Side-chain swaps in a nanobody against the protease Prp

The target is the ribosomal-processing cysteine protease Prp from Allobaculum: MITVKTDLRSYISIKGHAGYAPAGQDIVCAAVSTLYETLKRALPKCVVKAITENEKASVIKITPDPIIRWREEEEARDYLNFFLSGIQGIERTYPQYVQLKIGRA

The starting binder is this nanobody, numbered sequentially along its chain: ELQLVESGGGLVQAGGSLTVSCAASGFTIKKHEVGWSRQAPGKERELVAYIFSEGLILYEDTVKGRFTISRDNAKNTLYLQMNSLKPEDTAMYYCARLESRRSGKDYWGQGTQVTVSG

Here is the predicted structure of the unmutated complex.
Amino acid sequence: MITVKTDLRSYISIKGHAGYAPAGQDIVCAAVSTLYETLKRALPKCVVKAITENEKASVIKITPDPIIRWREEEEARDYLNFFLSGIQGIERTYPQYVQLKIGRA
Amino acid sequence: ELQLVESGGGLVQAGGSLTVSCAASGFTIKKHEVGWSRQAPGKERELVAYIFSEGLILYEDTVKGRFTISRDNAKNTLYLQMNSLKPEDTAMYYCARLESRRSGKDYWGQGTQVTVSG
């Protein structure tokens, strides 16, 4: 099971494995990975505080920097919402393999 | 002037249902990330249910399937329908608008008390 967790503004974490199919054939893992990698590419560099990736989790932290311009903040929000909508779509189709949760880090 | 005013809290028996409301003024709820958080005595405030401007809805795990968030954009009002209530749902329920800009702050109402007797 993949668990995607967020506080809706300052972080996203992705933990676990779908276990839908063997490595290289797991369309659920591929879908989540594509959304995650697309989010990483889309987020303005100035809003990304940290990215931590290891065998347990992938975590993106978004900076609360007061110098960041309104346009970059709005873009980050839009990309985050787009990512979360994609994850929710996968969760609805494969609820035993992906869960989307809200909460604090 | 930005305001969030909760109402509809009360005492209910376990297994019962309750709807709380949040009237918003000074902004359009459809254009923002709005929702409900709650705080039980001695505990940290927790996210309960949130709805995004695009219609994405997220629930905390323990309320998923029991609670339903909705909005009436014509009345600029947010609702939380709570079914199958449990004593652990007892809390002050706050309407909130989450601020996406890091230089801003979240906006909160005064809260409405929900008490579930077991």

All structures and binding effects here are computed predictions, and none comes from an experiment.

What happens with E54->D and Y59->F, both in the binder's CDR2? E54 hydrogen-bonds to target N81 but lies near the like charge of target D78, while Y59 only grazes target I102.

Result: Predicted binding is essentially unchanged, and the starting sequence remains the working design. D54 avoids D78 and hydrogen-bonds to target S85 in place of N81, perhaps an even trade. F59 makes little contact.

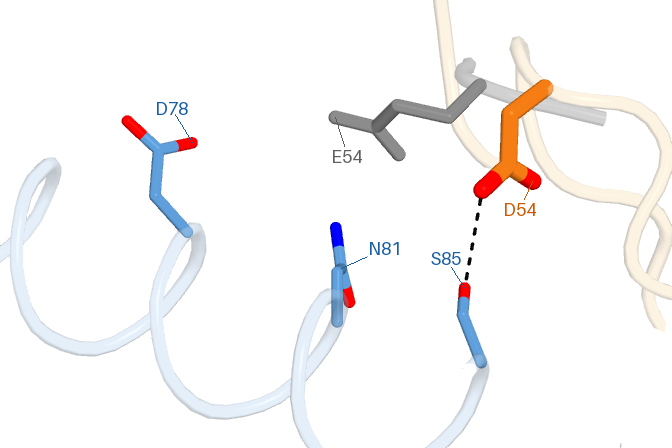
Binder E54->D beside target D78, N81 and S85, with the old side chain gray, the new one orange and target residues blue. Throughout, dashed lines are the polar contacts of just the one model drawn; the text goes by what most predictions agree on, which may be fewer bonds.

How does R102->H in CDR3 fare? The binder's arginine rests against target T63 and P64.

Result: Computed binding stays about level, so the swap is dropped. H102 moves onto target W70 while binder R101 loses its contact there, which may cancel any gain.

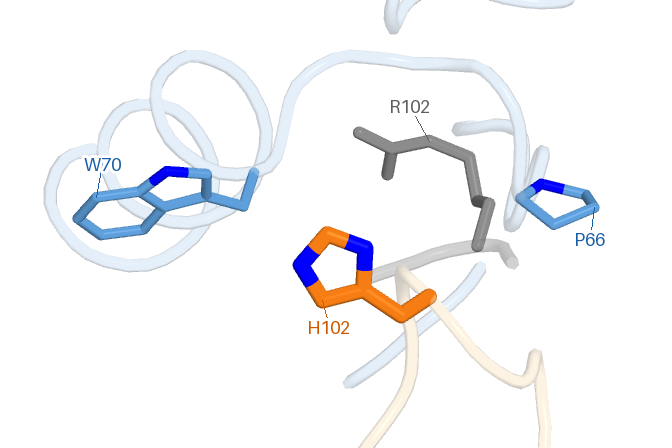
R102->H near target P66 and W70, with the old binder overlaid on the new pose.

What does S100->R do? This CDR3 serine sits against R77 on a target helix.

Result: The swap is predicted to boost binding and enters the working design. R100 forms salt bridges with target E74 and D78, suggesting that a longer side chain helps by reaching this acidic pair. Binder Y59 also gains a backbone-to-backbone hydrogen bond with target I102.

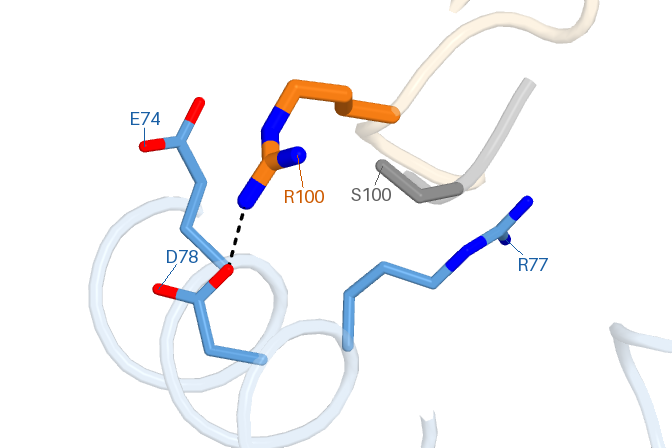
S100->R among target E74, R77 and D78.

What about R102->L? In the working design, binder R102 now lies against target R9, I62 and E73, with hydrogen bonds to R9 and E73.

Result: Computed binding goes up sharply, and L102 is kept. It nestles among target R9, I62, A76 and R77. Leucine probably suits this partly nonpolar pocket, and it removes a positive charge from between two target arginines.

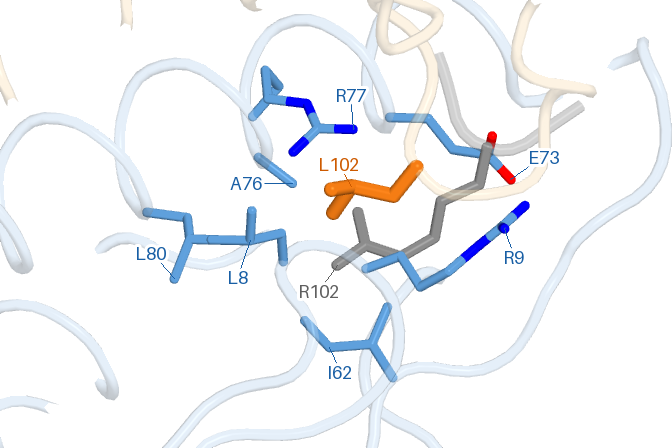
R102->L among target R9, I62, E73, A76 and R77, with the old binder overlaid on the new pose.

What follows from F52->Q in CDR2? The binder's ring touches target L8, N81 and L84.

Result: Predicted binding is greatly reduced, so F52 stays. Q52 hydrogen-bonds to N81 but leaves both leucines, and binder L98 also loses target L8. A polar contact seems a poor replacement for that hydrophobic packing.

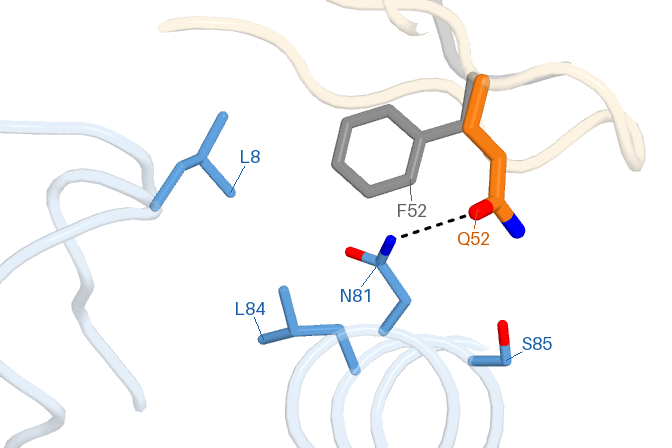
F52->Q beside target L8, N81, L84 and S85.

How do E33->M in CDR1 and E99->P in CDR3 fare together? Binder E33 now hardly reaches target N81, and the backbone of E99 hydrogen-bonds to target R77.

Result: The pair is predicted to improve binding, and both are carried forward. M33 lies against R77, and P99 retains the backbone bond. Added packing or a stiffer loop could be responsible, but this variant cannot separate them.

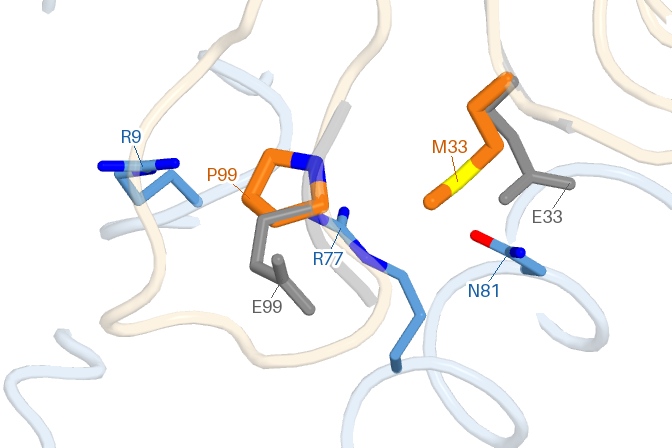
E99->P and E33->M with target R9, R77 and N81.

What if F52->L is combined with R100->S? Binder F52 contacts target L8 and N81, while R100 touches target E74 and pairs with D78.

Result: This variant is predicted to bind worse and is set aside. L52 keeps only L8, and S100 hydrogen-bonds to E74 but offers no salt bridge. Either loss may matter, as may the loss of binder Y59's backbone bond.

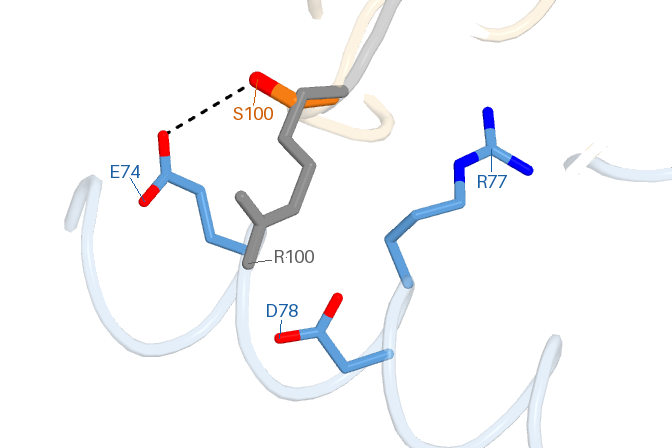
R100->S beside target E74, R77 and D78.

What is the effect of Y59->R? The backbone of this CDR2 tyrosine bonds to that of I102, on a target strand.

Result: Computed binding goes down, and Y59 is retained. R59 loses the bond and only brushes I102, so the side chain may influence how the backbone lines up with the strand.

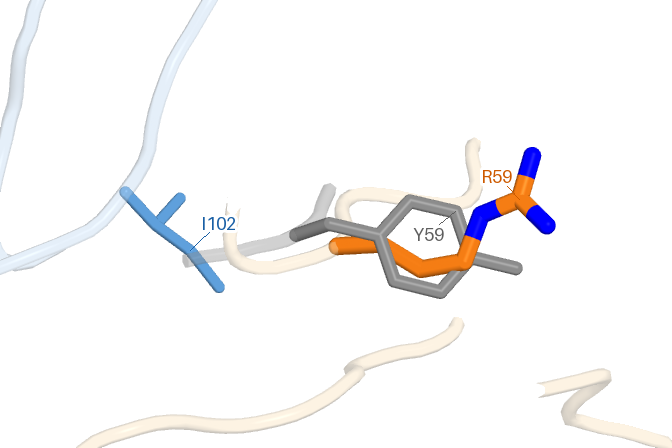
Y59->R next to target I102.

How about K105->W in CDR3? The binder's lysine has only glancing contact with target R9.

Result: Predicted binding is about the same, and K105 stays. Tryptophan also just skims R9, suggesting that this side chain contributes little to the interface.

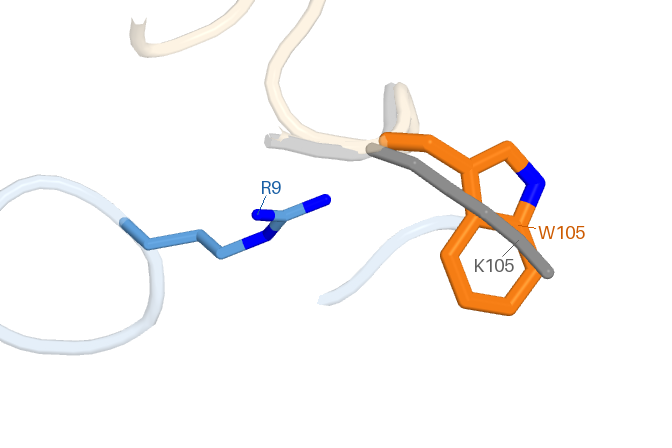
K105->W next to target R9.

What comes of R100->Y? The binder's arginine leans on target E74 and forms a salt bridge with D78.

Result: Computed binding holds roughly steady, so the working design keeps R100. Y100 lies along target E74, R77 and D78 and makes hydrogen bonds with each. Packing and hydrogen bonding can apparently stand in for charge here.

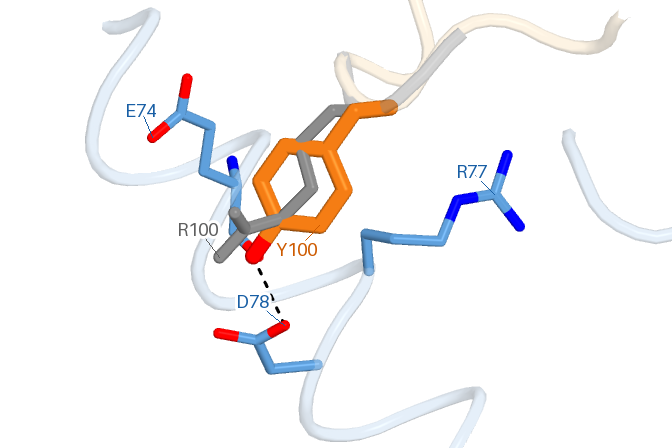
R100->Y among target E74, R77 and D78.

What do R101->S and L102->W do together? In CDR3, R101 rests on target W70 and pairs with E73, while the backbone of L102 bonds to target R9 and E73.

Result: They are predicted to impair binding, and neither is kept. W102 reaches widely, including to target I62, P64 and L80, but S101 gives up the packing and salt bridge. Binder P99 and G104 lose backbone bonds too, so the bulky ring may be displacing the loop.

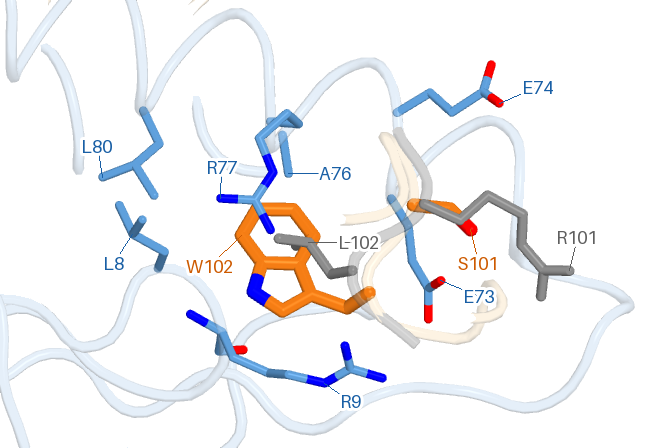
L102->W and R101->S with target R9, E73, E74, R77 and L80.

What happens with two prolines, I57->P in CDR2 and R100->P? The backbone of binder I57 bonds to target Q88, and R100 engages target E74 and D78.

Result: Predicted binding is reduced, and both swaps are discarded. P57 keeps the Q88 bond, but P100 scarcely meets the helix, and binder M33, F52 and L56 each lose packing. The missing salt bridge or a changed backbone shape could explain it.

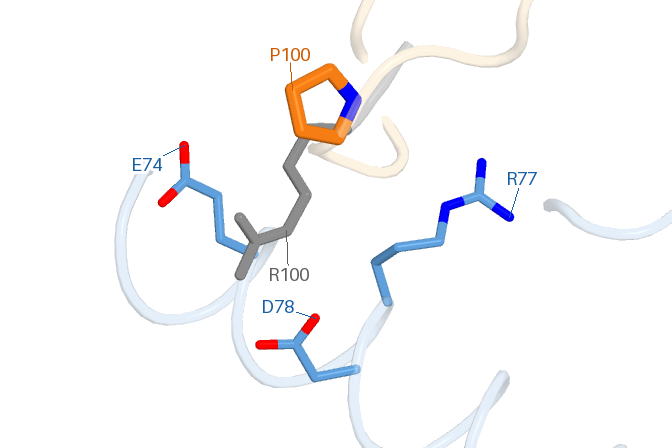
R100->P beside target E74, R77 and D78.

How do F52->I and G55->D in CDR2 fare? Binder F52 touches target L8 and N81, whereas G55 has no lasting contact.

Result: Predicted binding is improved, and both join the working design. I52 preserves the L8 and N81 contacts, and the backbone of D55 hydrogen-bonds to target R92. An acid near that arginine may help, though neither swap is tested alone.

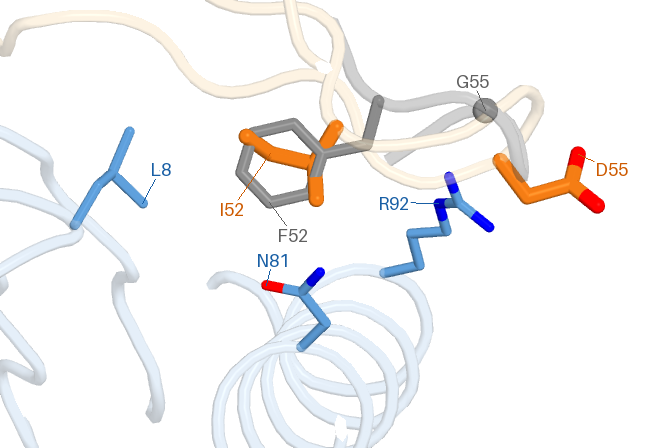
F52->I and G55->D with target L8, N81 and R92.

What about L98->Q with R100->E in CDR3? Binder L98 sits against target L8, and R100 forms salt bridges with target E74 and D78.

Result: The pair is predicted to diminish binding and is not adopted. Q98 still touches L8, but E100 makes little contact. Repulsion from the acidic helix is a plausible cause, and a polar group beside L8 may add to it.

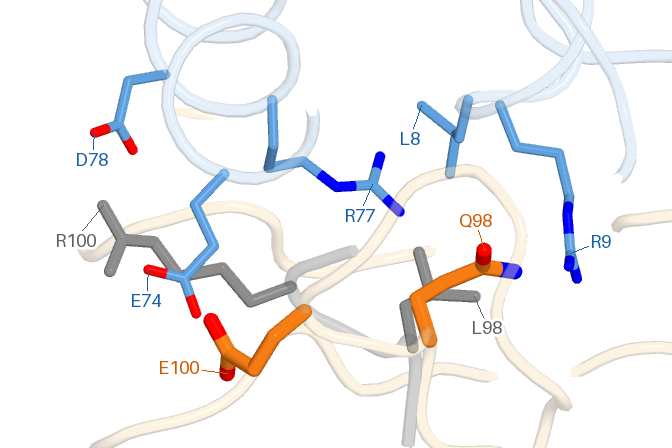
R100->E and L98->Q with target L8, R9, E74, R77 and D78.

What does L102->H do? The binder's leucine contacts target R9 and A76, and its backbone bonds to R9.

Result: Computed binding goes down, so L102 remains. H102 keeps R9 but trades A76 for target I62, P64 and a hydrogen bond to the T63 backbone. Binder P99 loses its bond to target R77, hinting that the polar ring seats the loop less well.

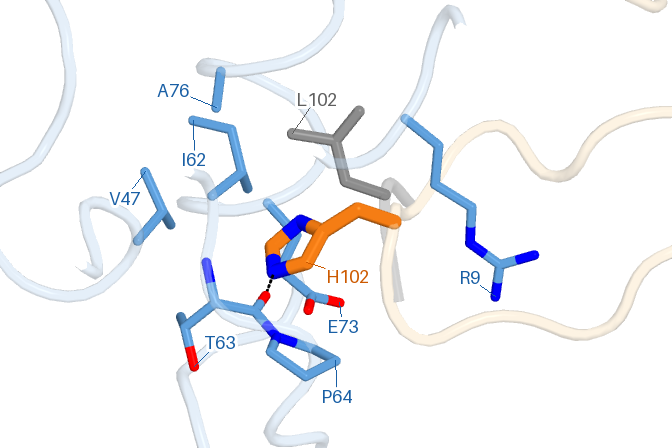
L102->H among target R9, I62, T63, P64 and A76.

What follows from M33->E with R101->G? Binder M33 lies on target R77, while R101 covers target W70, E73 and E74, with a salt bridge to E73.

Result: The variant is predicted to bind worse and is dropped. E33 gains a salt bridge to R77 and a hydrogen bond to target N81, but G101 hardly touches the helix. Losing the arginine may outweigh those gains, although the effects are not separated.

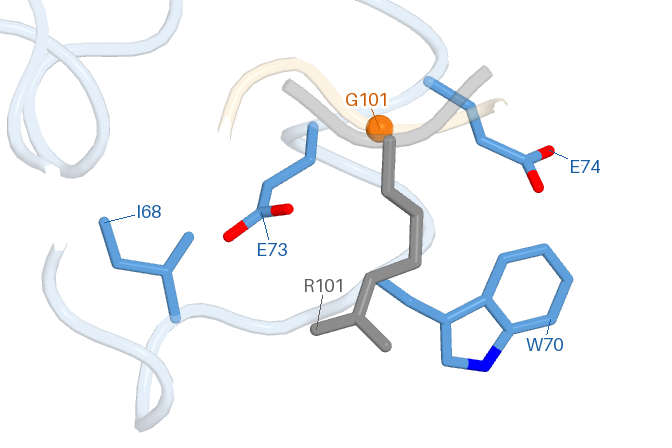
R101->G near target I68, W70, E73 and E74.

How does L56->Y in CDR2 fare alongside L102->V? Binder L56 spans target N81, L84, S85 and Q88, and L102 contacts target R9 and A76.

Result: Computed binding goes down steeply, and both leucines stay. Y56 hydrogen-bonds to the helix backbone but leaves N81, while V102 shifts toward target I62, P64 and E73. Binder D55 and Y59 lose their backbone bonds, which suggests a disturbed fit without showing which swap causes it.

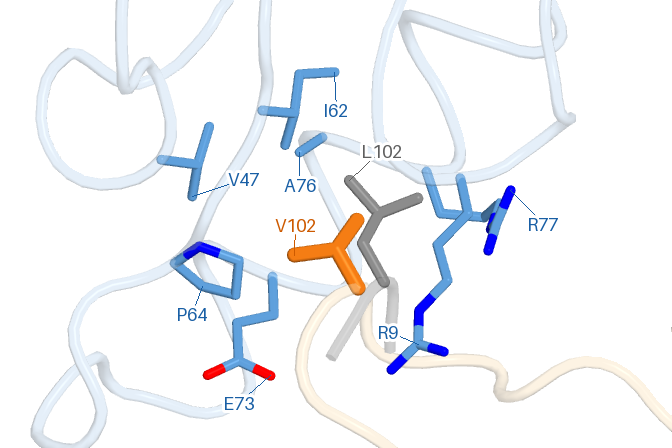
L102->V among target R9, I62, P64, E73 and A76.

What is the effect of P99->E with L102->D? The backbone of binder P99 bonds to target R77, and L102 sits against target R9 and A76.

Result: The swaps are predicted to impair binding severely, and neither is kept. D102 forms a salt bridge with R77, but E99 has no stable contact, and binder R101 loses its bridge to target E73. A charge in the partly nonpolar pocket, a looser loop, or both may be the cause.

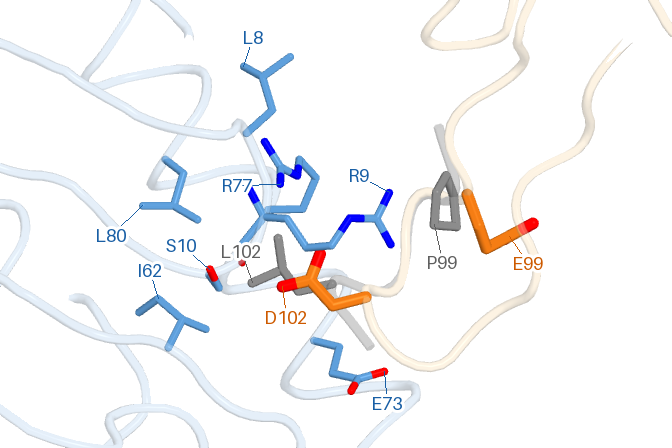
L102->D and P99->E with target R9, I62, E73, R77 and L80.

The best design overall carries E33->M, F52->I, G55->D, E99->P, S100->R and R102->L. It is predicted to bind far better than the start, with a confidently modelled interface.

Its sequence is: ELQLVESGGGLVQAGGSLTVSCAASGFTIKKHMVGWSRQAPGKERELVAYIISEDLILYEDTVKGRFTISRDNAKNTLYLQMNSLKPEDTAMYYCARLPRRLSGKDYWGQGTQVTVSG

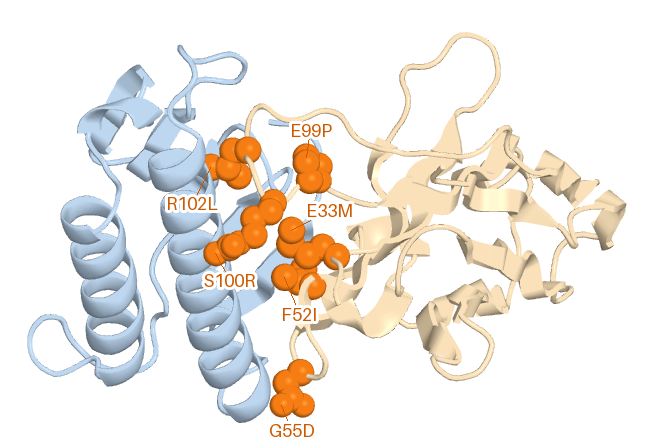
The final complex, with the target pale blue, the binder pale orange and side chains that differ from the start as orange spheres.

What does Prp want from a binder? In CDR3, the predictions favor leucine at 102, beside target R9 and A76, and a long side chain at 100 that can bond with target E74 and D78, either arginine or tyrosine. On the evidence of paired swaps, they also favor R101 against target W70 and E73, and M33 and P99 beside target R77.

In CDR2, they favor a hydrophobic residue at 52, phenylalanine or isoleucine, against target L8, and Y59 with its backbone bonded to target I102. The best model also has L56 along the target helix and D55 near target R92, with framework E44, D61 and K64 pairing with target R104, K101 and E91.

The predictions argue against glutamine at binder position 52, arginine at 59, serine at 100, and arginine or histidine at 102. Less certainly, because the swaps come in pairs, they disfavor glutamate or proline at 100, a small residue at 101, and tryptophan, valine or aspartate at 102.